# Single-residue replacements in a nanobody against a phage tail assembly protein

Target, a phage tail assembly protein from Gammaproteobacteria: MTQATQDTSEPTLPKWLKLVDESVTVTLKYPTLISGVLTDSLTMRAPSLKDWRASKIAGNGDYEKQELSLFGSLTGLSEVELLTLKFKDYQRLTAGYFRLVEEDDV

Starting nanobody (VHH): AVQLQASGGGFVQPGGSLRLSCAASGFPVRPFKMGWFRQAPGKEREFVSYIDSSGGSTYYEDSVKGRFTISRDNSKNTVYLQMNSLRAEDTATYYCAASLSVLGFGDSKGYLYWGQGTQVTVSS

Modelled complex:
């Protein structure tokens, strides 16, 4: 299955979401101090099957825990750092993830 | 404590249209990702459609693509499924569901809250 790409899905992307190659960059609504660094964007790489399987083990049947583990691996943030994000910005990350793993139907 | 109420089902001829509604009570739908599932008698519940919390990302099972449209109106606390070009195989009880996570959006186990179903029957 092909993943979503900028070539076929551009009209539906919000301005705070940019697909570049096999990653997505999310602009934060609320720039956030993460480990003392003011952060205004996050980049999430496309997950591999290996990433997915590792997250499934970490989640142990809990999709929320699995998601935190997976997103940590894909963004390079710890779960503690992810939990520091404002909820609106976490929602932006989930939208970015969806675009990385879902083929648009345009 | 929280409830989703699916409605708008009924009897319709092949080629007809129905619009399902899923209204939430006791909580706002705004932060939730929403899905529609269906279950025919004797079959497992299957994924139909998904919409993210903003309405900007949607997904459809292949058999309904181009015929069904999911949408949401957060000000009315409601999610919709517009079903066009209905066929006999669309006959099922339709359920809406809510989740805070994006993983497992096509898996019924990924949803925290479920509505009562609404029956859709497509028959000549």
């Amino acid at each position: 299955m092909t993943q979503a790409t900028q070539d076929t899905s551009e009209p539906t992307l919000p301005k705070w979401l940019k697909l570049v190659d096999e990653s997505v960059t999310v602009t934060l609504k609320y720039p956030t101090l993460i480990s003392g660094v003011l952060t205004d964007s996050l980049t999430m790489r496309a997950p591999s099957l290996k990433d997915w399987r590792a997250s499934k083990i970490a989640g142990n049947g809990d999709y929320e825990k699995q998601e935190l583990s997976l997103f940590g691996s894909l963004t390079g943030l710890s779960e503690v750092e992810l939990l520091t994000l404002k909820f609106k910005d976490y929602q932006r990350l989930t939208a970015g993830y969806f675009r990385l793993v879902e083929e648009d139907d345009v | 404590a929280v409830q989703l109420q699916a409605s708008g089902g009924g009897f319709v001829q092949p080629g007809g249209s129905l619009r399902l509604s899923c209204a939430a009570s006791g909580f706002p739908v705004r932060p939730f990702k929403m899905g529609w599932f269906r279950q025919a008698p004797g079959k497992e519940r299957e994924f139909v459609s998904y919409i993210d919390s903003s309405g900007g990302s949607t997904y459809y099972e292949d058999s309904v693509k181009g015929r069904f449209t999911i949408s949401r109106d957060n000000s009315k606390n409601t999610v919709y499924l517009q079903m066009n070009s209905l066929r006999a195989e669309d006959t099922a009880t339709y359920y809406c569901a809510a989740s805070l996570s994006v993983l497992g959006f096509g898996d019924s186990k990924g949803y925290l809250y479920w509505g009562q179903g609404t029956q859709v029957t497509v028959s000549s």

The site was largely helical. In CDR3 of the starting binder, V102 lay against target T94, Y97 and F98, and L103 against target W52, Q66, E67, L70 and Y97. Both formed backbone hydrogen bonds to E67. Binder Y50, S57, Y59 and F105 also met target F98, while binder P31, K33 and D107 reached target Q91, T94 and Y63, respectively.

All structures and binding effects were computed, and none was tested experimentally. Each mutant was made from and compared with the best design so far, called the working design. Numbering is sequential along each chain and follows no antibody scheme.

## D107→T

The predicted interaction with the target suffered when CDR3 carried D107→T. The aspartate had rested against target Y63 and hydrogen-bonded to it. Threonine is uncharged and has less reach, so it may have been unable to keep that bond, although the mutant could not be placed reliably enough to tell. D107 was retained.

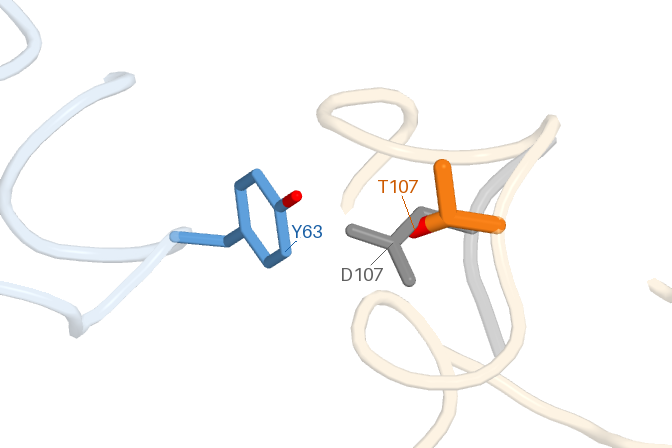
D107→T laid onto the earlier design's pose, with the old side chain in gray, the new one in orange and target Y63 in blue. These views use one predicted model apiece and draw its polar contacts as dashes; the text counts only contacts that most of the models share.

## S101→T

With S101→T in CDR3, predicted binding moved upward. Serine had only grazed target Y63, E64 and E67, whereas threonine packed against E64 and E67. Binder P31 also gained contact with target F87. The added methyl group probably filled space beside the glutamate side chains without sacrificing the hydroxyl. This mutant became the working design.

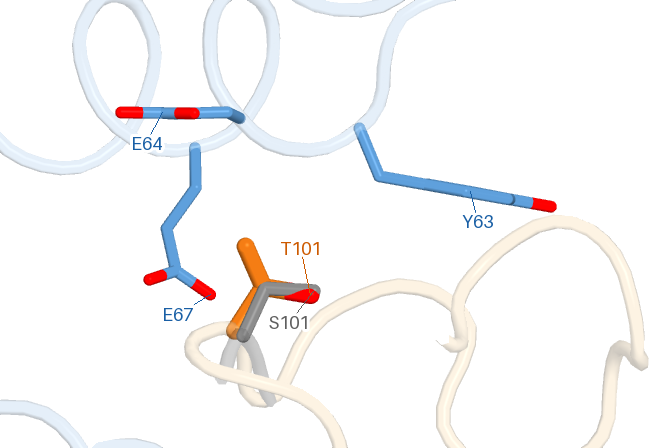
S101→T with target Y63, E64 and E67.

## F105→M

In terms of modeled binding, F105→M in CDR3 was neither a gain nor a loss. Both side chains lay against target F98, suggesting that a flexible hydrophobic group could stand in for the aromatic ring. The working design kept F105.

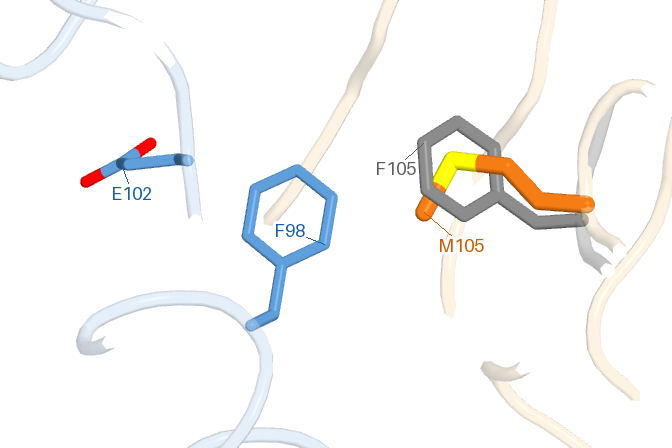
F105→M with target F98 and E102.

## D107→L

With D107→L, predicted affinity decreased sharply. Leucine is close to aspartate in size, but its side chain cannot form the hydrogen bond to target Y63. That was a plausible cause, though no dependable binding arrangement emerged to support it. The replacement was dropped.

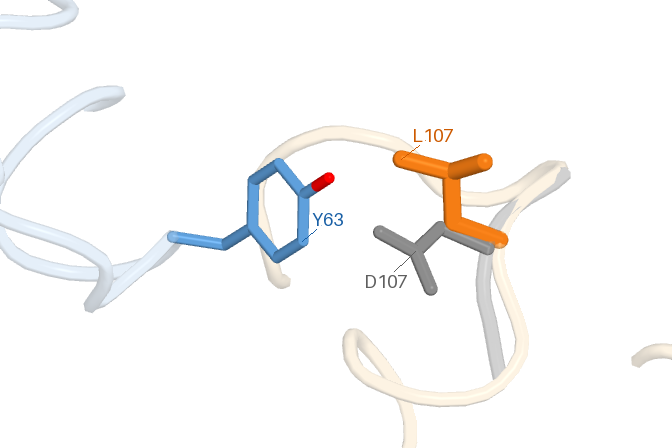
D107→L laid onto the earlier design's pose, with target Y63.

## Y59→N

The Y59→N mutant, altered in CDR2, was predicted to bind worse than the working design. Tyrosine had leaned on target F98, while asparagine found no stable contact. The small polar amide was probably too short to cover the phenyl ring, and Y59 stayed.

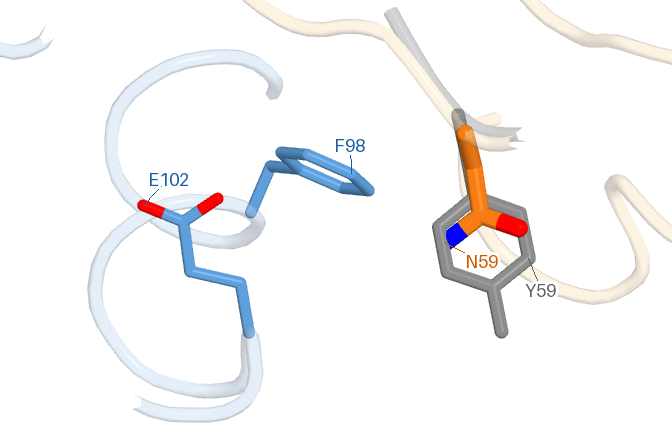
Y59→N with target F98 and E102.

## G106→R

The modeled interaction benefited from G106→R in CDR3. Glycine had made no consistent contact, whereas arginine formed a salt bridge with target E102. Its long, positively charged side chain apparently turned an unused loop position into a partner for this acidic residue. R106 was carried forward with T101.

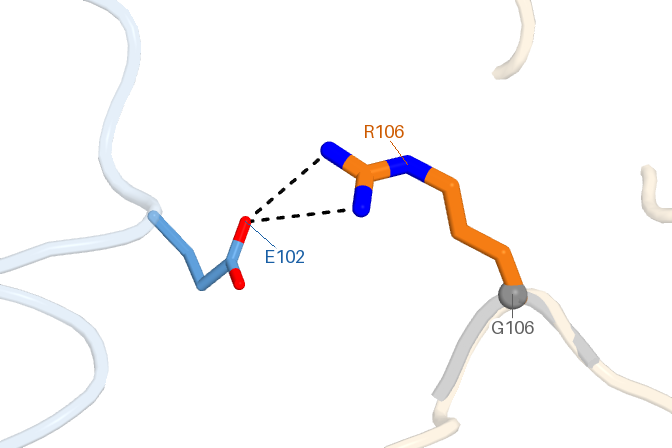
G106→R with target E102.

## K33→R

For K33→R in CDR1, the direction of predicted binding was downward. In the working design, lysine hydrogen-bonded to target Q91 and T94 and packed against T94. Arginine preserved the T94 contacts but lost the bond to Q91. Because the charge was unchanged, the size or geometry of the guanidinium group was the likelier cause. K33 was kept.

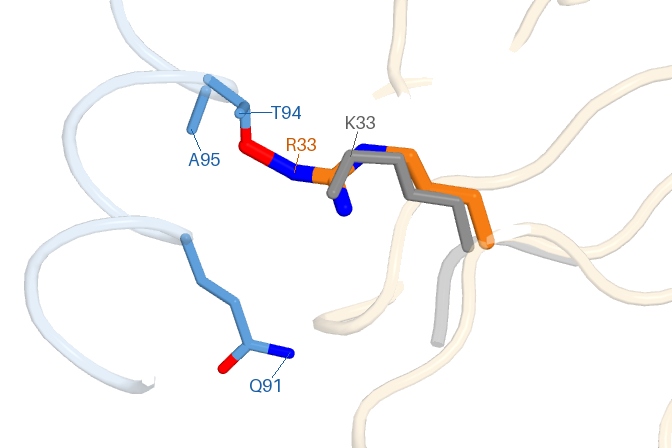
K33→R with target Q91, T94 and A95.

## L100→T

In computed binding, L100→T in CDR3 was neither an advance nor a setback. Threonine kept leucine's contact with target F87 and added a hydrogen bond to target E64. Binder R30, however, came close to the similarly charged target K88. That repulsion or the smaller hydrophobic surface may have offset the new bond. L100 remained.

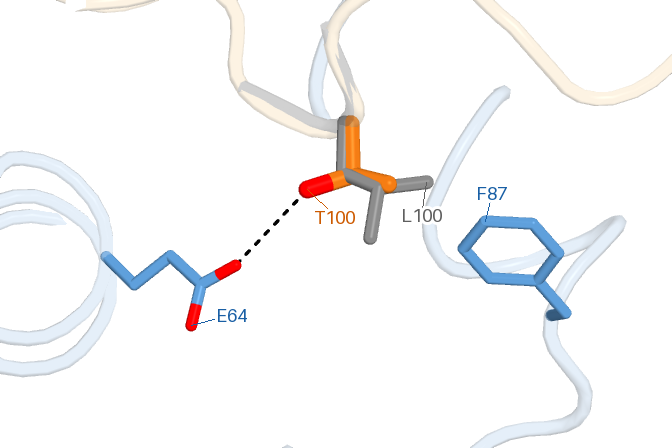
L100→T with target E64 and F87.

## G104→P

With G104→P in CDR3, expected affinity fell far below that of the working design. Glycine had only brushed target Y63, and the mutant's placement on the target was uncertain, so contacts did not explain the loss. Proline's constrained backbone may have distorted the loop next to binder L103. The glycine was retained.

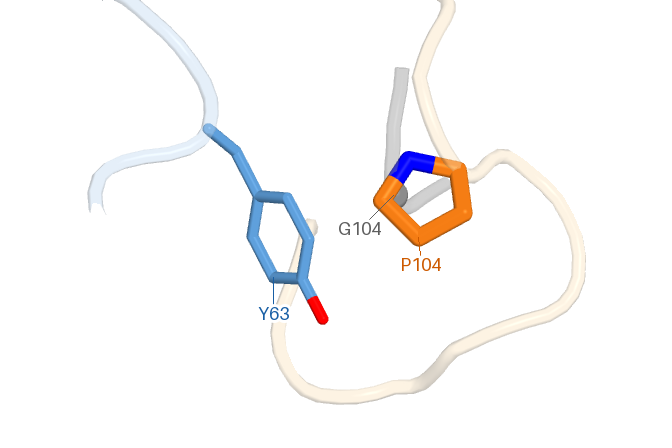
G104→P with target Y63.

## D107→I

The predicted binding of the D107→I mutant was judged worse. Isoleucine scarcely reached target Y63, giving up both the hydrogen bond and the packing of aspartate. A new backbone hydrogen bond from binder L100 to target Q91 evidently did not compensate. Together with the threonine and leucine mutants, this suggested a preference for the carboxylate beside Y63, and D107 again stayed.

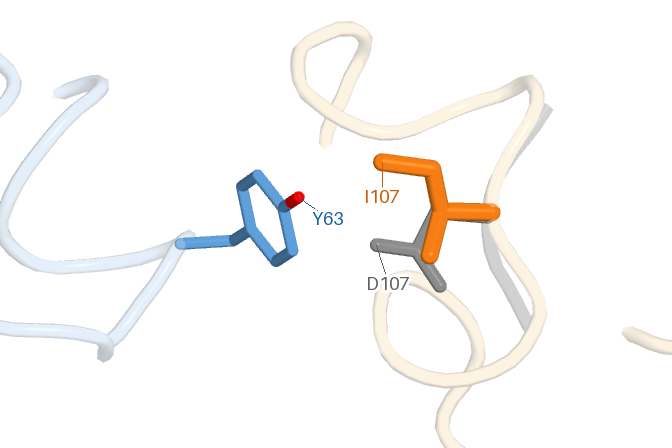
D107→I with target Y63.

## L100→I

The computed strength of the interaction was essentially unaffected by L100→I. Isoleucine still lay against target F87 and additionally touched target E64. As with threonine, reaching E64 brought no net benefit, and the position appeared to tolerate different side chains that maintained the F87 contact. The working design kept leucine.

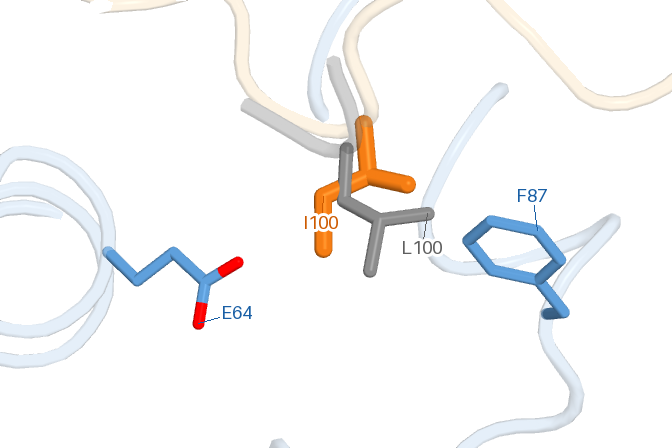
L100→I with target E64 and F87.

## K33→T

K33→T sent predicted binding steeply downward. Lysine had hydrogen-bonded to target Q91 and T94, but the mutant gave no trustworthy model of the complex for comparison. Threonine was probably too short to make those contacts. Since arginine had also fallen behind, the position seemed to suit the long, slender side chain of lysine, which was retained.

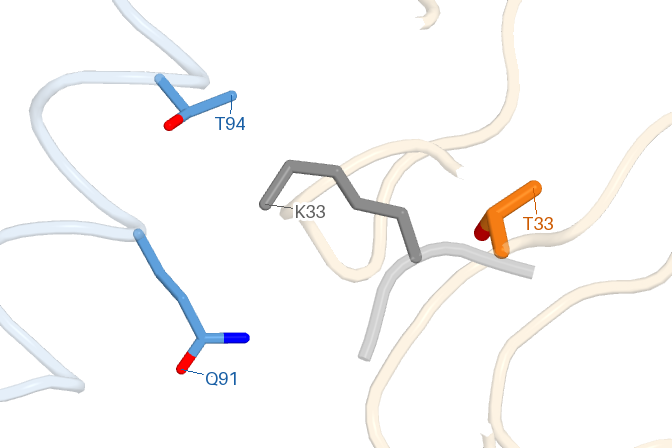
K33→T with target Q91 and T94.

## S54→V

In terms of predicted binding, S54→V in CDR2 was a large improvement over the working design. Serine had lacked a persistent contact, whereas valine settled against target W16 and Q91.

Its neighbors engaged as well. Binder D52 packed against target A95, binder S53 hydrogen-bonded to target Q91, and binder G55 made a backbone hydrogen bond to target R99. A compact hydrophobic group beside the tryptophan may have seated this whole stretch of CDR2. V54 joined T101 and R106 in the working design.

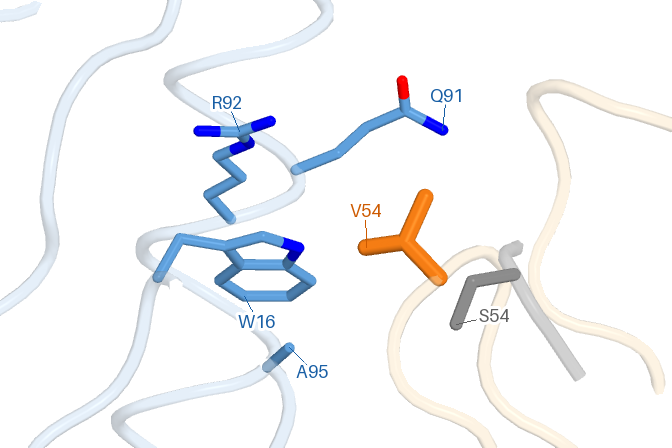
S54→V with target W16, Q91, R92 and A95.

## G104→P in the V54 background

When G104→P was made in the design carrying V54, modeled affinity decreased greatly. Proline this time packed against target Y63, which glycine had only skimmed, so the local contacts did not account for the result. The two proline mutants were both consistent with CDR3 needing a backbone shape that glycine permits and proline does not. G104 was kept.

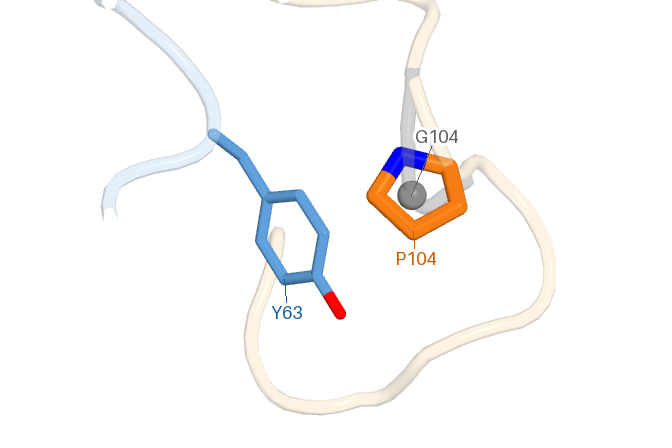
G104→P with target Y63.

## Y50→V

The Y50→V mutant, altered in CDR2, was predicted to bind far worse. Tyrosine had packed against target F98, while valine held no lasting contact. Binder K33 also lost its packing on target T94, and binder S53 its hydrogen bond to target Q91, although binder V102 gained contact with target F71. The large ring probably both covered F98 and helped position nearby residues. Y50 remained.

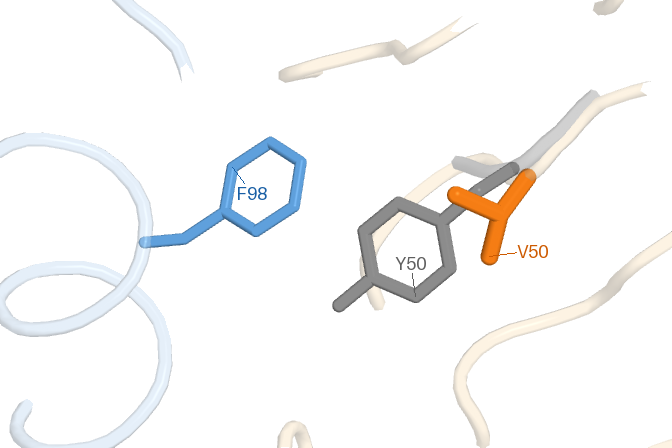
Y50→V with target F98.

## G56→P

The predicted interaction was about as strong with G56→P in CDR2 as without it. Both residues made only marginal contact with target R99, and a new hydrogen bond from binder S57 to target E103 brought no clear advantage. The backbone here apparently accommodated proline, unlike that at position 104. The replacement was not carried forward.

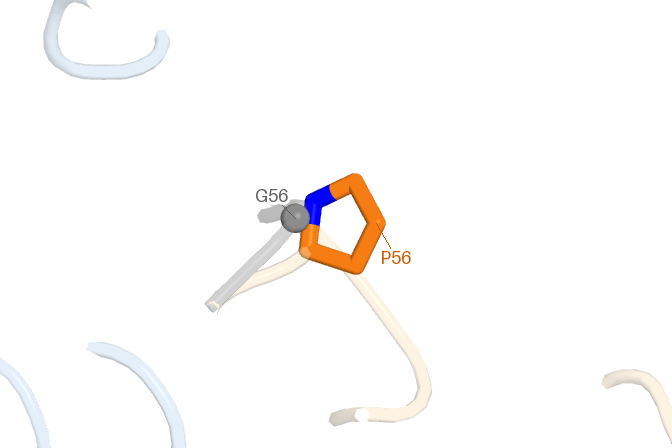
G56→P, with no target residue close enough to be drawn.

## The design carrying S54→V, S101→T and G106→R

The best design overall combined these three replacements. Its predicted binding was far better than that of the starting nanobody, and its interface was modeled with confidence.

Final sequence: AVQLQASGGGFVQPGGSLRLSCAASGFPVRPFKMGWFRQAPGKEREFVSYIDSVGGSTYYEDSVKGRFTISRDNSKNTVYLQMNSLRAEDTATYYCAASLTVLGFRDSKGYLYWGQGTQVTVSS

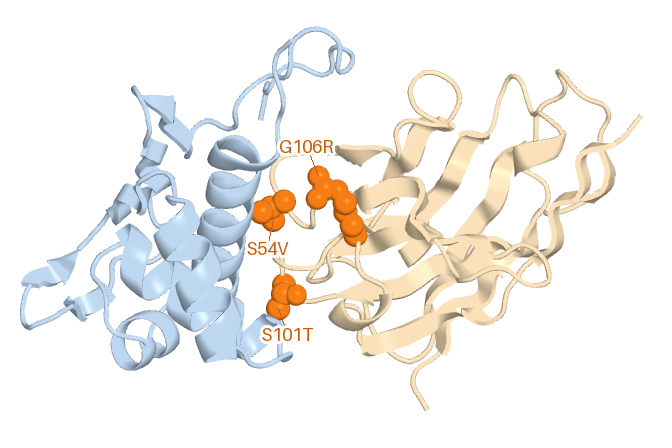
The whole final complex, with the target in pale blue, the binder in pale orange and the side chains from S54→V, S101→T and G106→R as orange spheres.

## What the predictions favored for this target

The predictions favored hydrophobic cover for the target's aromatic residues. Binder V102 and L103, which were not varied, occupied the patch around target W52, L70, Y97 and F98 and made backbone hydrogen bonds to E67. Around target F98, tyrosines at binder positions 50 and 59 were preferred to the smaller residues tried, while position 105 accepted phenylalanine or methionine. Small branched side chains did better than serine at two sites: valine at 54 against target W16 and Q91, and threonine at 101 against target E64 and E67.

The favored polar pairings were binder K33 with target T94, binder D107 with target Y63, and binder R106 with target E102. Binder position 100 tolerated leucine, isoleucine or threonine beside target F87, and position 56 tolerated proline. The models argued against shrinking binder Y50 or Y59, exchanging K33 even for arginine, replacing D107 with threonine or an aliphatic residue, and putting proline at position 104.